Side-chain replacements in a minibinder against threonylcarbamoyl-AMP synthase

The target, from Pseudoalteromonas translucida: MSDQSTIAAAITCLAQGEVILYPTEAVYGLGCDPDNQQAVERLLAIKQRPVEKGLILIADNYGQLLKYVDDAKIPMDKRADIFSSWPNAITWVMPAAKNTPKWLTGQYDTIAVRVTNHPTVKRLCQEFGKPLVSTSANLSGQNTVLSIAEAKSQFTEQIGYYVDEPLGGNTQPSTIKDAMNGKVFRG

The starting 70-residue minibinder: MKNFKDMTDEELQEIGSRLFRRYDSGEITFDEMAEGLQAIGVSRENARFIVAYAEAPNVVKFLRAAAQNQ

Backbone model:
Amino acid sequence: MSDQSTIAAAITCLAQGEVILYPTEAVYGLGCDPDNQQAVERLLAIKQRPVEKGLILIADNYGQLLKYVDDAKIPMDKRADIFSSWPNAITWVMPAAKNTPKWLTGQYDTIAVRVTNHPTVKRLCQEFGKPLVSTSANLSGQNTVLSIAEAKSQFTEQIGYYVDEPLGGNTQPSTIKDAMNGKVFRG
Amino acid sequence: MKNFKDMTDEELQEIGSRLFRRYDSGEITFDEMAEGLQAIGVSRENARFIVAYAEAPNVVKFLRAAAQNQ
Repeated sequence: MSDQSTIAAAITCLAQGEVILYPTEAVYGLGCDPDNQQAVERLLAIKQRPVEKGLILIADNYGQLLKYVDDAKIPMDKRADIFSSWPNAITWVMPAAKNTPKWLTGQYDTIAVRVTNHPTVKRLCQEFGKPLVSTSANLSGQNTVLSIAEAKSQFTEQIGYYVDEPLGGNTQPSTIKDAMNGKVFRG
Repeated sequence: MKNFKDMTDEELQEIGSRLFRRYDSGEITFDEMAEGLQAIGVSRENARFIVAYAEAPNVVKFLRAAAQNQ
């Protein structure tokens, strides 16, 4: 079970529009408040990538994602596959809701989302009350970090809080699939 | 130029690594990276997805997935 003082500090940072580093199933991720444009821009600046750079929303449950996805457009015959896939580490590319911020989608009309079973991430999303932006924890052109010590050496003062809790034991990052047709983008 | 489906993992890794380095240095744009992948036979949809979600160390995995889905 995640330490309450660690979660509280991370939530304070998220609420202030700061970037946090936190564990996921396979790798550490960078995250921030999806509704805070400055926070997302700060995260993208760390990655040195445009707004279309591989941002994922990671959530405690699908309900948290309904603000960001156009649920009505998901084909009925695909819904069972999608919802039964979680909480396995599968990211689905879905149609974005009409009002999903462009700083999350860029020039695309889709958004990548997943529901997690990682206890730390579940606590963060539950306490924050919404999903987190998620992307791999690395500077542009470098490998993702696999320990908090490595993360602190790579990122230094760019990260508002390091959630020093263990990775979830997966050896591979999530699979990425298209929700509309099942196409595999990353296996 | 050889189609990406006929390339070895080493050839794909070199091409992918070069595109990401050129982007990181400012030599090419994000869209030009995608065009570079299209030049070796990656579809427009897959190329745009790969440049958005891949990094140099994992780009071959995305390219192999693209080979299976187009």

The site combined a basic stretch (target Lys47, Arg49 and Lys53) with a hydrophobic patch (target Val93, Ile176 and Phe185). Binder Glu55 formed salt bridges with the first, and Phe49, on binder helix 3, covered the second, with helices 1, 2 and 4 adding further contacts. All structures, and all effects on binding, were computed rather than measured. Each mutant was compared with the baseline, meaning the best design up to that point, and every replacement was in the binder.

Arg48Tyr/Phe49Trp/Ala52Asn gave a predicted loss. These helix 3 residues had met target Tyr108, the hydrophobic patch and target Lys53 and Gly54, respectively. The mutant could not be placed reliably on the target, so crowding by the larger residues at 49 and 52 was only a possible explanation.

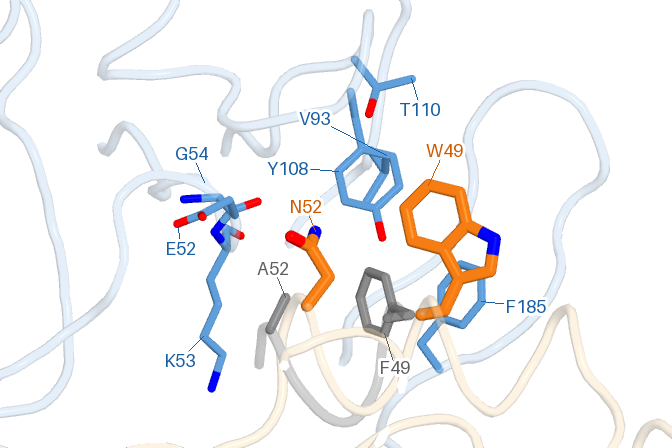
Ala52Asn and Phe49Trp, with old side chains in gray, new ones in orange and target residues, including Lys53, Tyr108 and Phe185, in blue. In every panel, a dashed line is a polar contact in that particular model; some don't hold up in repeat predictions, and the text doesn't count them.

Asp24Tyr/Ala56Pro/Pro57His produced a predicted gain and became the baseline. On helix 1, position 24 traded a salt bridge to target Arg49 and a hydrogen bond to Ser140 for packing against target Pro50, a natural partner for an aromatic ring. In the binder loop, His57 hydrogen-bonded to target Ser136 and Asn138, which a proline side chain cannot do, while position 56 still had no lasting contact. Either new interaction may have helped.

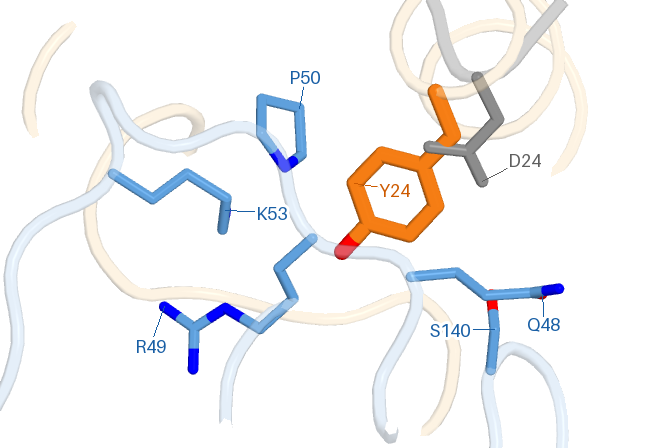
Asp24Tyr beside target Arg49, Pro50 and Ser140, with the old binder superimposed on the new pose.

A large predicted loss followed Phe20Trp/Tyr24Gln/Tyr53Asn/Ala65Trp. It removed the rings resting on target Pro50 (from position 24) and on Gly54 and Ala112 (from 53), while adding bulk near target Lys53 and Phe185. No dependable complex emerged to show which mattered.

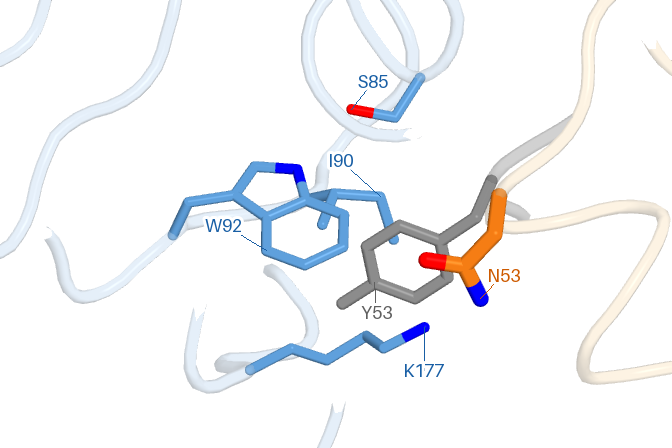
Tyr53Asn with target Ser85, Ile90, Trp92 and Lys177, the old binder overlaid on the new pose.

Ile15Glu/His57Asp/Lys61Glu left predicted binding essentially unchanged and was not kept. Asp57 retained the hydrogen bond to target Asn138 but not to Ser136, Glu61 on helix 4 leaned against target Arg186, and position 15 stayed out of the interface. The acids were either each tolerated or had offsetting effects.

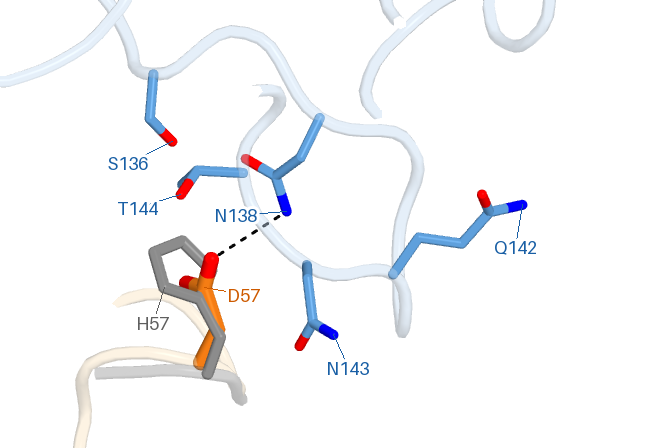
His57Asp near target Ser136, Asn138 and Asn143.

Lys5Glu/Tyr24Arg/Phe49Gln/Glu55Asp came out as a large predicted loss. Its binding mode was uncertain, but glutamine is a poor match for the hydrophobic patch, and the shorter aspartate may have struggled to reach target Lys47, Arg49 and Asn138 as Glu55 had. The Tyr24 ring was also gone, while Lys5 had had no regular contact to lose.

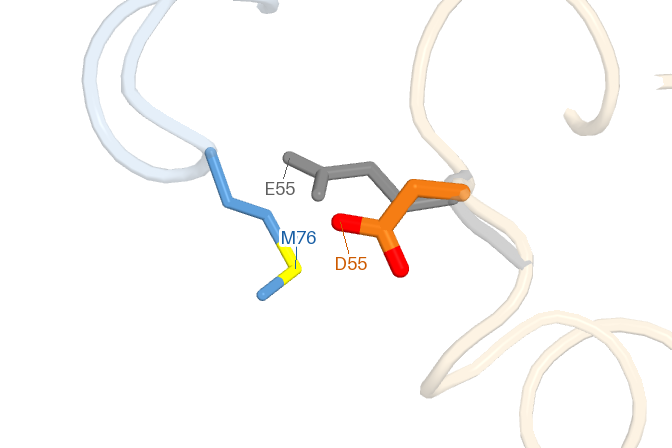
Glu55Asp and target Met76, with the old binder superimposed on the new pose.

For Tyr24Trp/Ala52Trp/Ala54Tyr, the predicted loss was also large. Binder Ala52 and Ala54 had hydrogen-bonded through their backbones to target Gly54 and Lys53. Large rings could have obstructed so close an approach, though the model was too uncertain to confirm it.

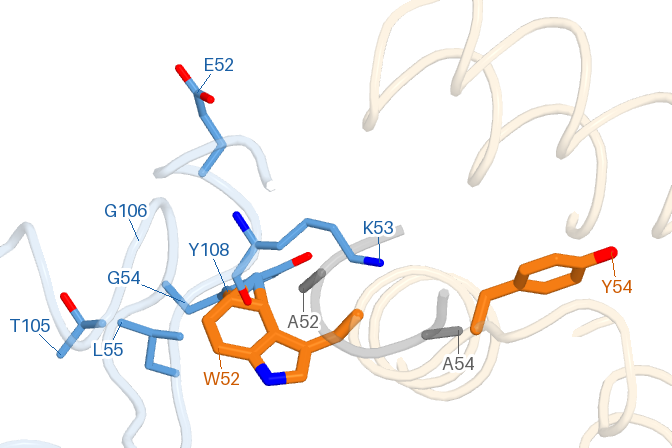
Ala52Trp and Ala54Tyr with target Lys53, Gly54 and Tyr108.

Tyr24Arg/Phe49Gln/Tyr53Phe/His57Glu led to a large predicted loss, with no trustworthy placement. It shared Tyr24Arg and Phe49Gln with an earlier losing mutant, suggesting a cost to putting polar groups against target Pro50 and the hydrophobic patch. Removing the Tyr53 hydroxyl or the His57 ring could also have contributed.

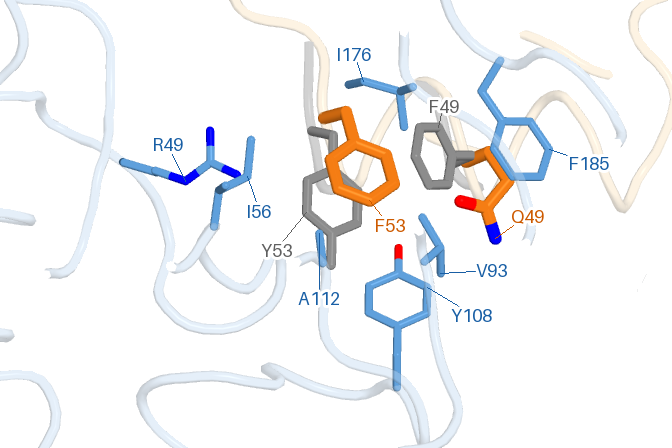
Tyr53Phe and Phe49Gln among target Val93, Ala112, Ile176 and Phe185.

Gln38Met/Asn46His/Phe49Met/Lys61Glu brought a predicted gain, and all four replacements entered the baseline. On helix 3, Asn46 had hydrogen-bonded to target Lys183, whereas His46 lay against Lys183 and Phe185 and hydrogen-bonded to the Val184 backbone. Met49, flexible but still hydrophobic, touched target Tyr108 and Phe185. Met38 made no stable contact and Glu61 only grazed the target, so the helix 3 pair seemed the likelier source of the gain.

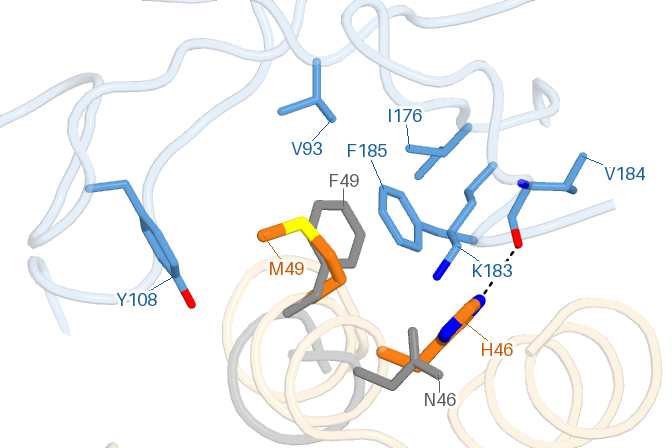
Phe49Met and Asn46His with target Tyr108, Lys183, Val184 and Phe185.

With Met49Ile/Tyr53Glu/Asn69Phe came a large predicted loss. Binder Tyr53 had rested on target Ile56 and Ala112, nonpolar surroundings where a carboxylate would probably be costly. Branched isoleucine may also have fitted poorly at 49, whereas Asn69 had only brushed target Val184. No credible complex was available to check either idea.

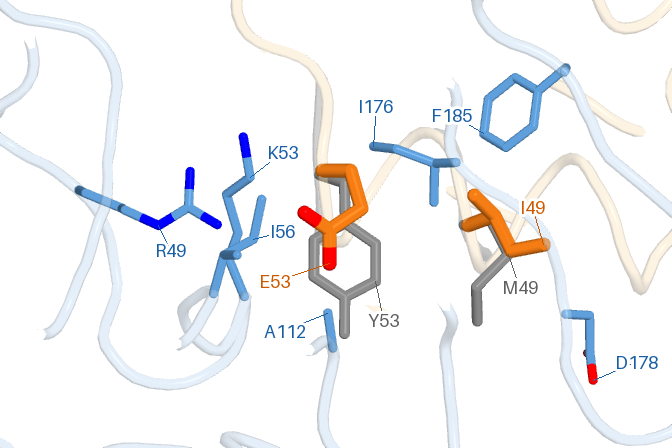
Tyr53Glu and Met49Ile near target Ile56, Ala112 and Phe185.

Phe62Tyr was predicted to be neutral and was not adopted. Both rings, on helix 4, sat against target Ile176 and Arg186, and tyrosine added a hydrogen bond to Arg186. Binder His46 meanwhile lost its bond to the target backbone, so the gains and losses may have cancelled.

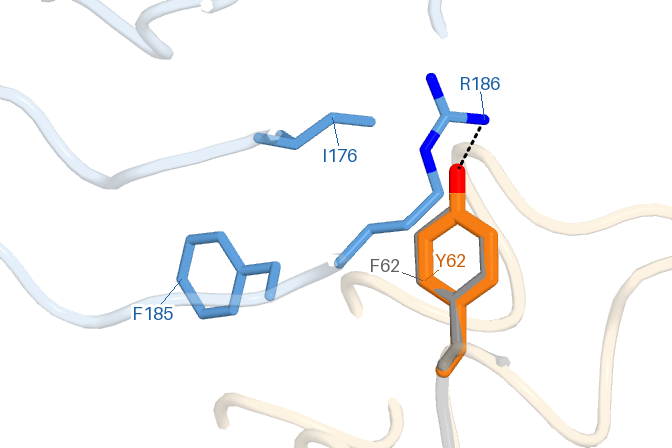
Phe62Tyr beside target Ile176, Phe185 and Arg186.

Met49Leu resulted in a predicted loss. Leucine kept the contact with target Phe185 but gave up Tyr108. Hydrophobicity alone was apparently not enough at this position, where methionine's longer, unbranched chain may have followed the surface better.

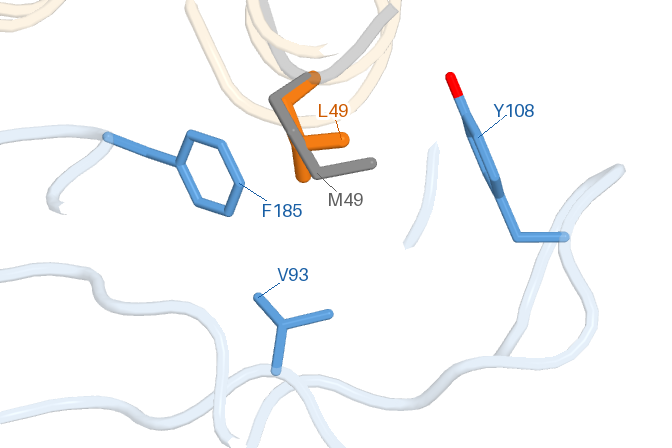
Met49Leu with target Val93, Tyr108 and Phe185.

Ala65Gln by itself caused a large predicted loss. The alanine methyl on helix 4 had been tucked against target Phe185 and Arg186, and the mutant had no well-defined docking arrangement. Most likely a longer, polar side chain did not fit where the helix ran so close to the target.

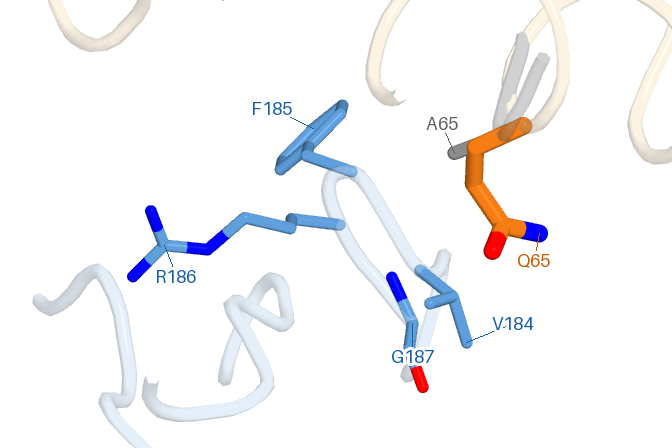
Ala65Gln next to target Val184, Phe185 and Arg186.

Glu61Leu made no appreciable difference to predicted binding, so Glu61 stayed. Leucine settled against target Pro173 and Arg186, which glutamate had only skimmed. Extra packing at this seemingly peripheral position appeared to be worth little.

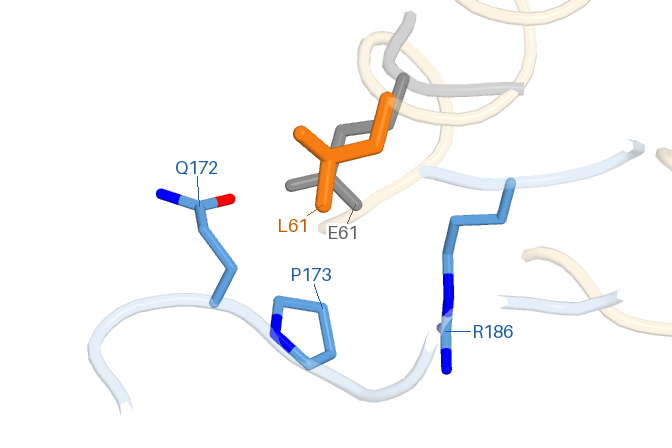
Glu61Leu with target Gln172, Pro173 and Arg186.

The reversion His46Asn gave a predicted loss. Asparagine hardly reached target Lys183 and Phe185 and made no hydrogen bond to the Val184 backbone. This isolated one of the four replacements adopted together and supported a contribution from His46, probably because its ring offered both a flat packing face and a hydrogen-bonding edge.

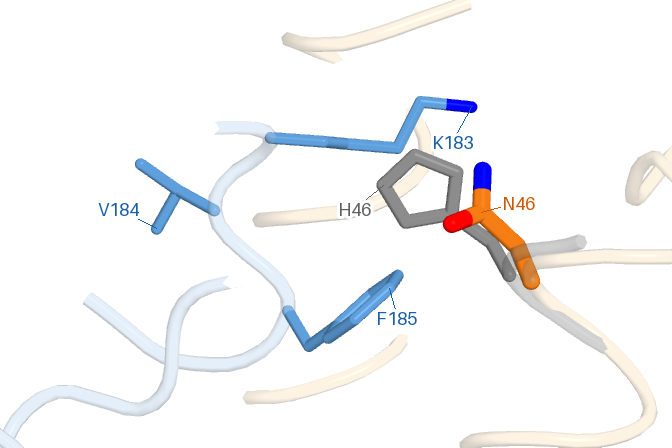
His46Asn beside target Lys183, Val184 and Phe185.

Ala52Glu yielded a predicted gain and was carried forward. Binder Glu52 kept the backbone hydrogen bond to target Arg49 and lay against Lys53 and Gly54 instead of Tyr108. Elsewhere, binder Asp31 and Arg48 picked up hydrogen bonds to target Gln107 and Thr110. An acid plausibly suited this basic neighbourhood, although it formed no salt bridge in the model.

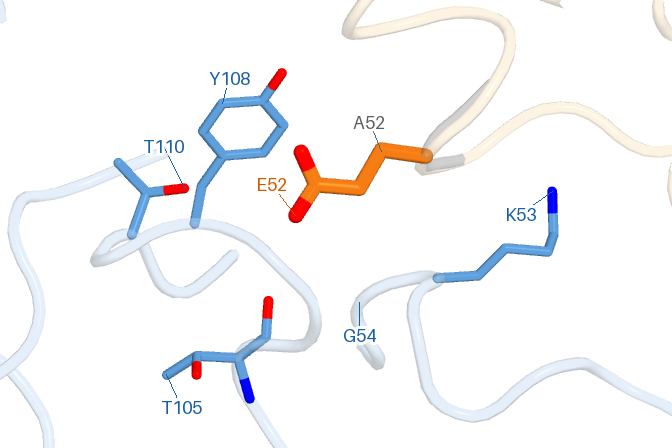
Ala52Glu with target Lys53, Gly54, Tyr108 and Thr110.

That mutant was the best design overall, a large predicted gain over the start, and carried Asp24Tyr/Gln38Met/Asn46His/Phe49Met/Ala52Glu/Ala56Pro/Pro57His/Lys61Glu.

Its sequence: MKNFKDMTDEELQEIGSRLFRRYYSGEITFDEMAEGLMAIGVSREHARMIVEYAEPHNVVEFLRAAAQNQ

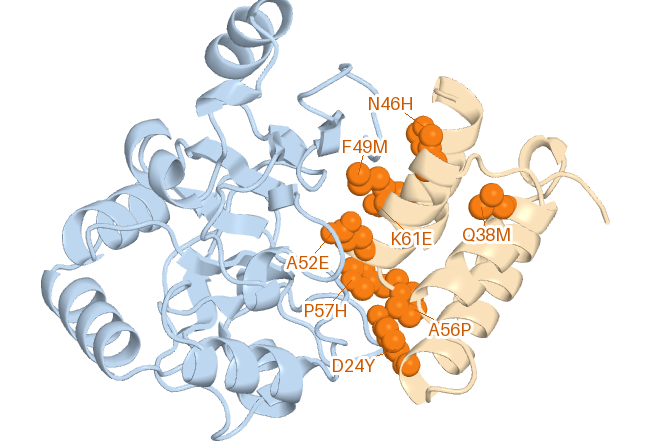
The whole final complex, with the target in pale blue, the binder in pale orange and side chains that differ from the start as orange spheres.

The predictions favored a close fit around target Phe185: histidine at binder position 46, methionine over leucine at 49 (where phenylalanine also served) and a small alanine at 65, with either phenylalanine or tyrosine at 62. Toward the target's basic stretch they favored glutamate over alanine at 52. The best design also kept Glu55 paired with target Lys47 and Arg49, Tyr53 against target Gly54 and Ala112, and Tyr24 on target Pro50, although those positions were never varied alone. Position 61 was permissive.

The clearest things to avoid were glutamine at 65, asparagine at 46 and leucine at 49. On the weaker evidence of combined replacements, the predictions also disfavored polar, nonaromatic residues at 49 or 53, large rings at 52 and 54, and a shorter acid at 55.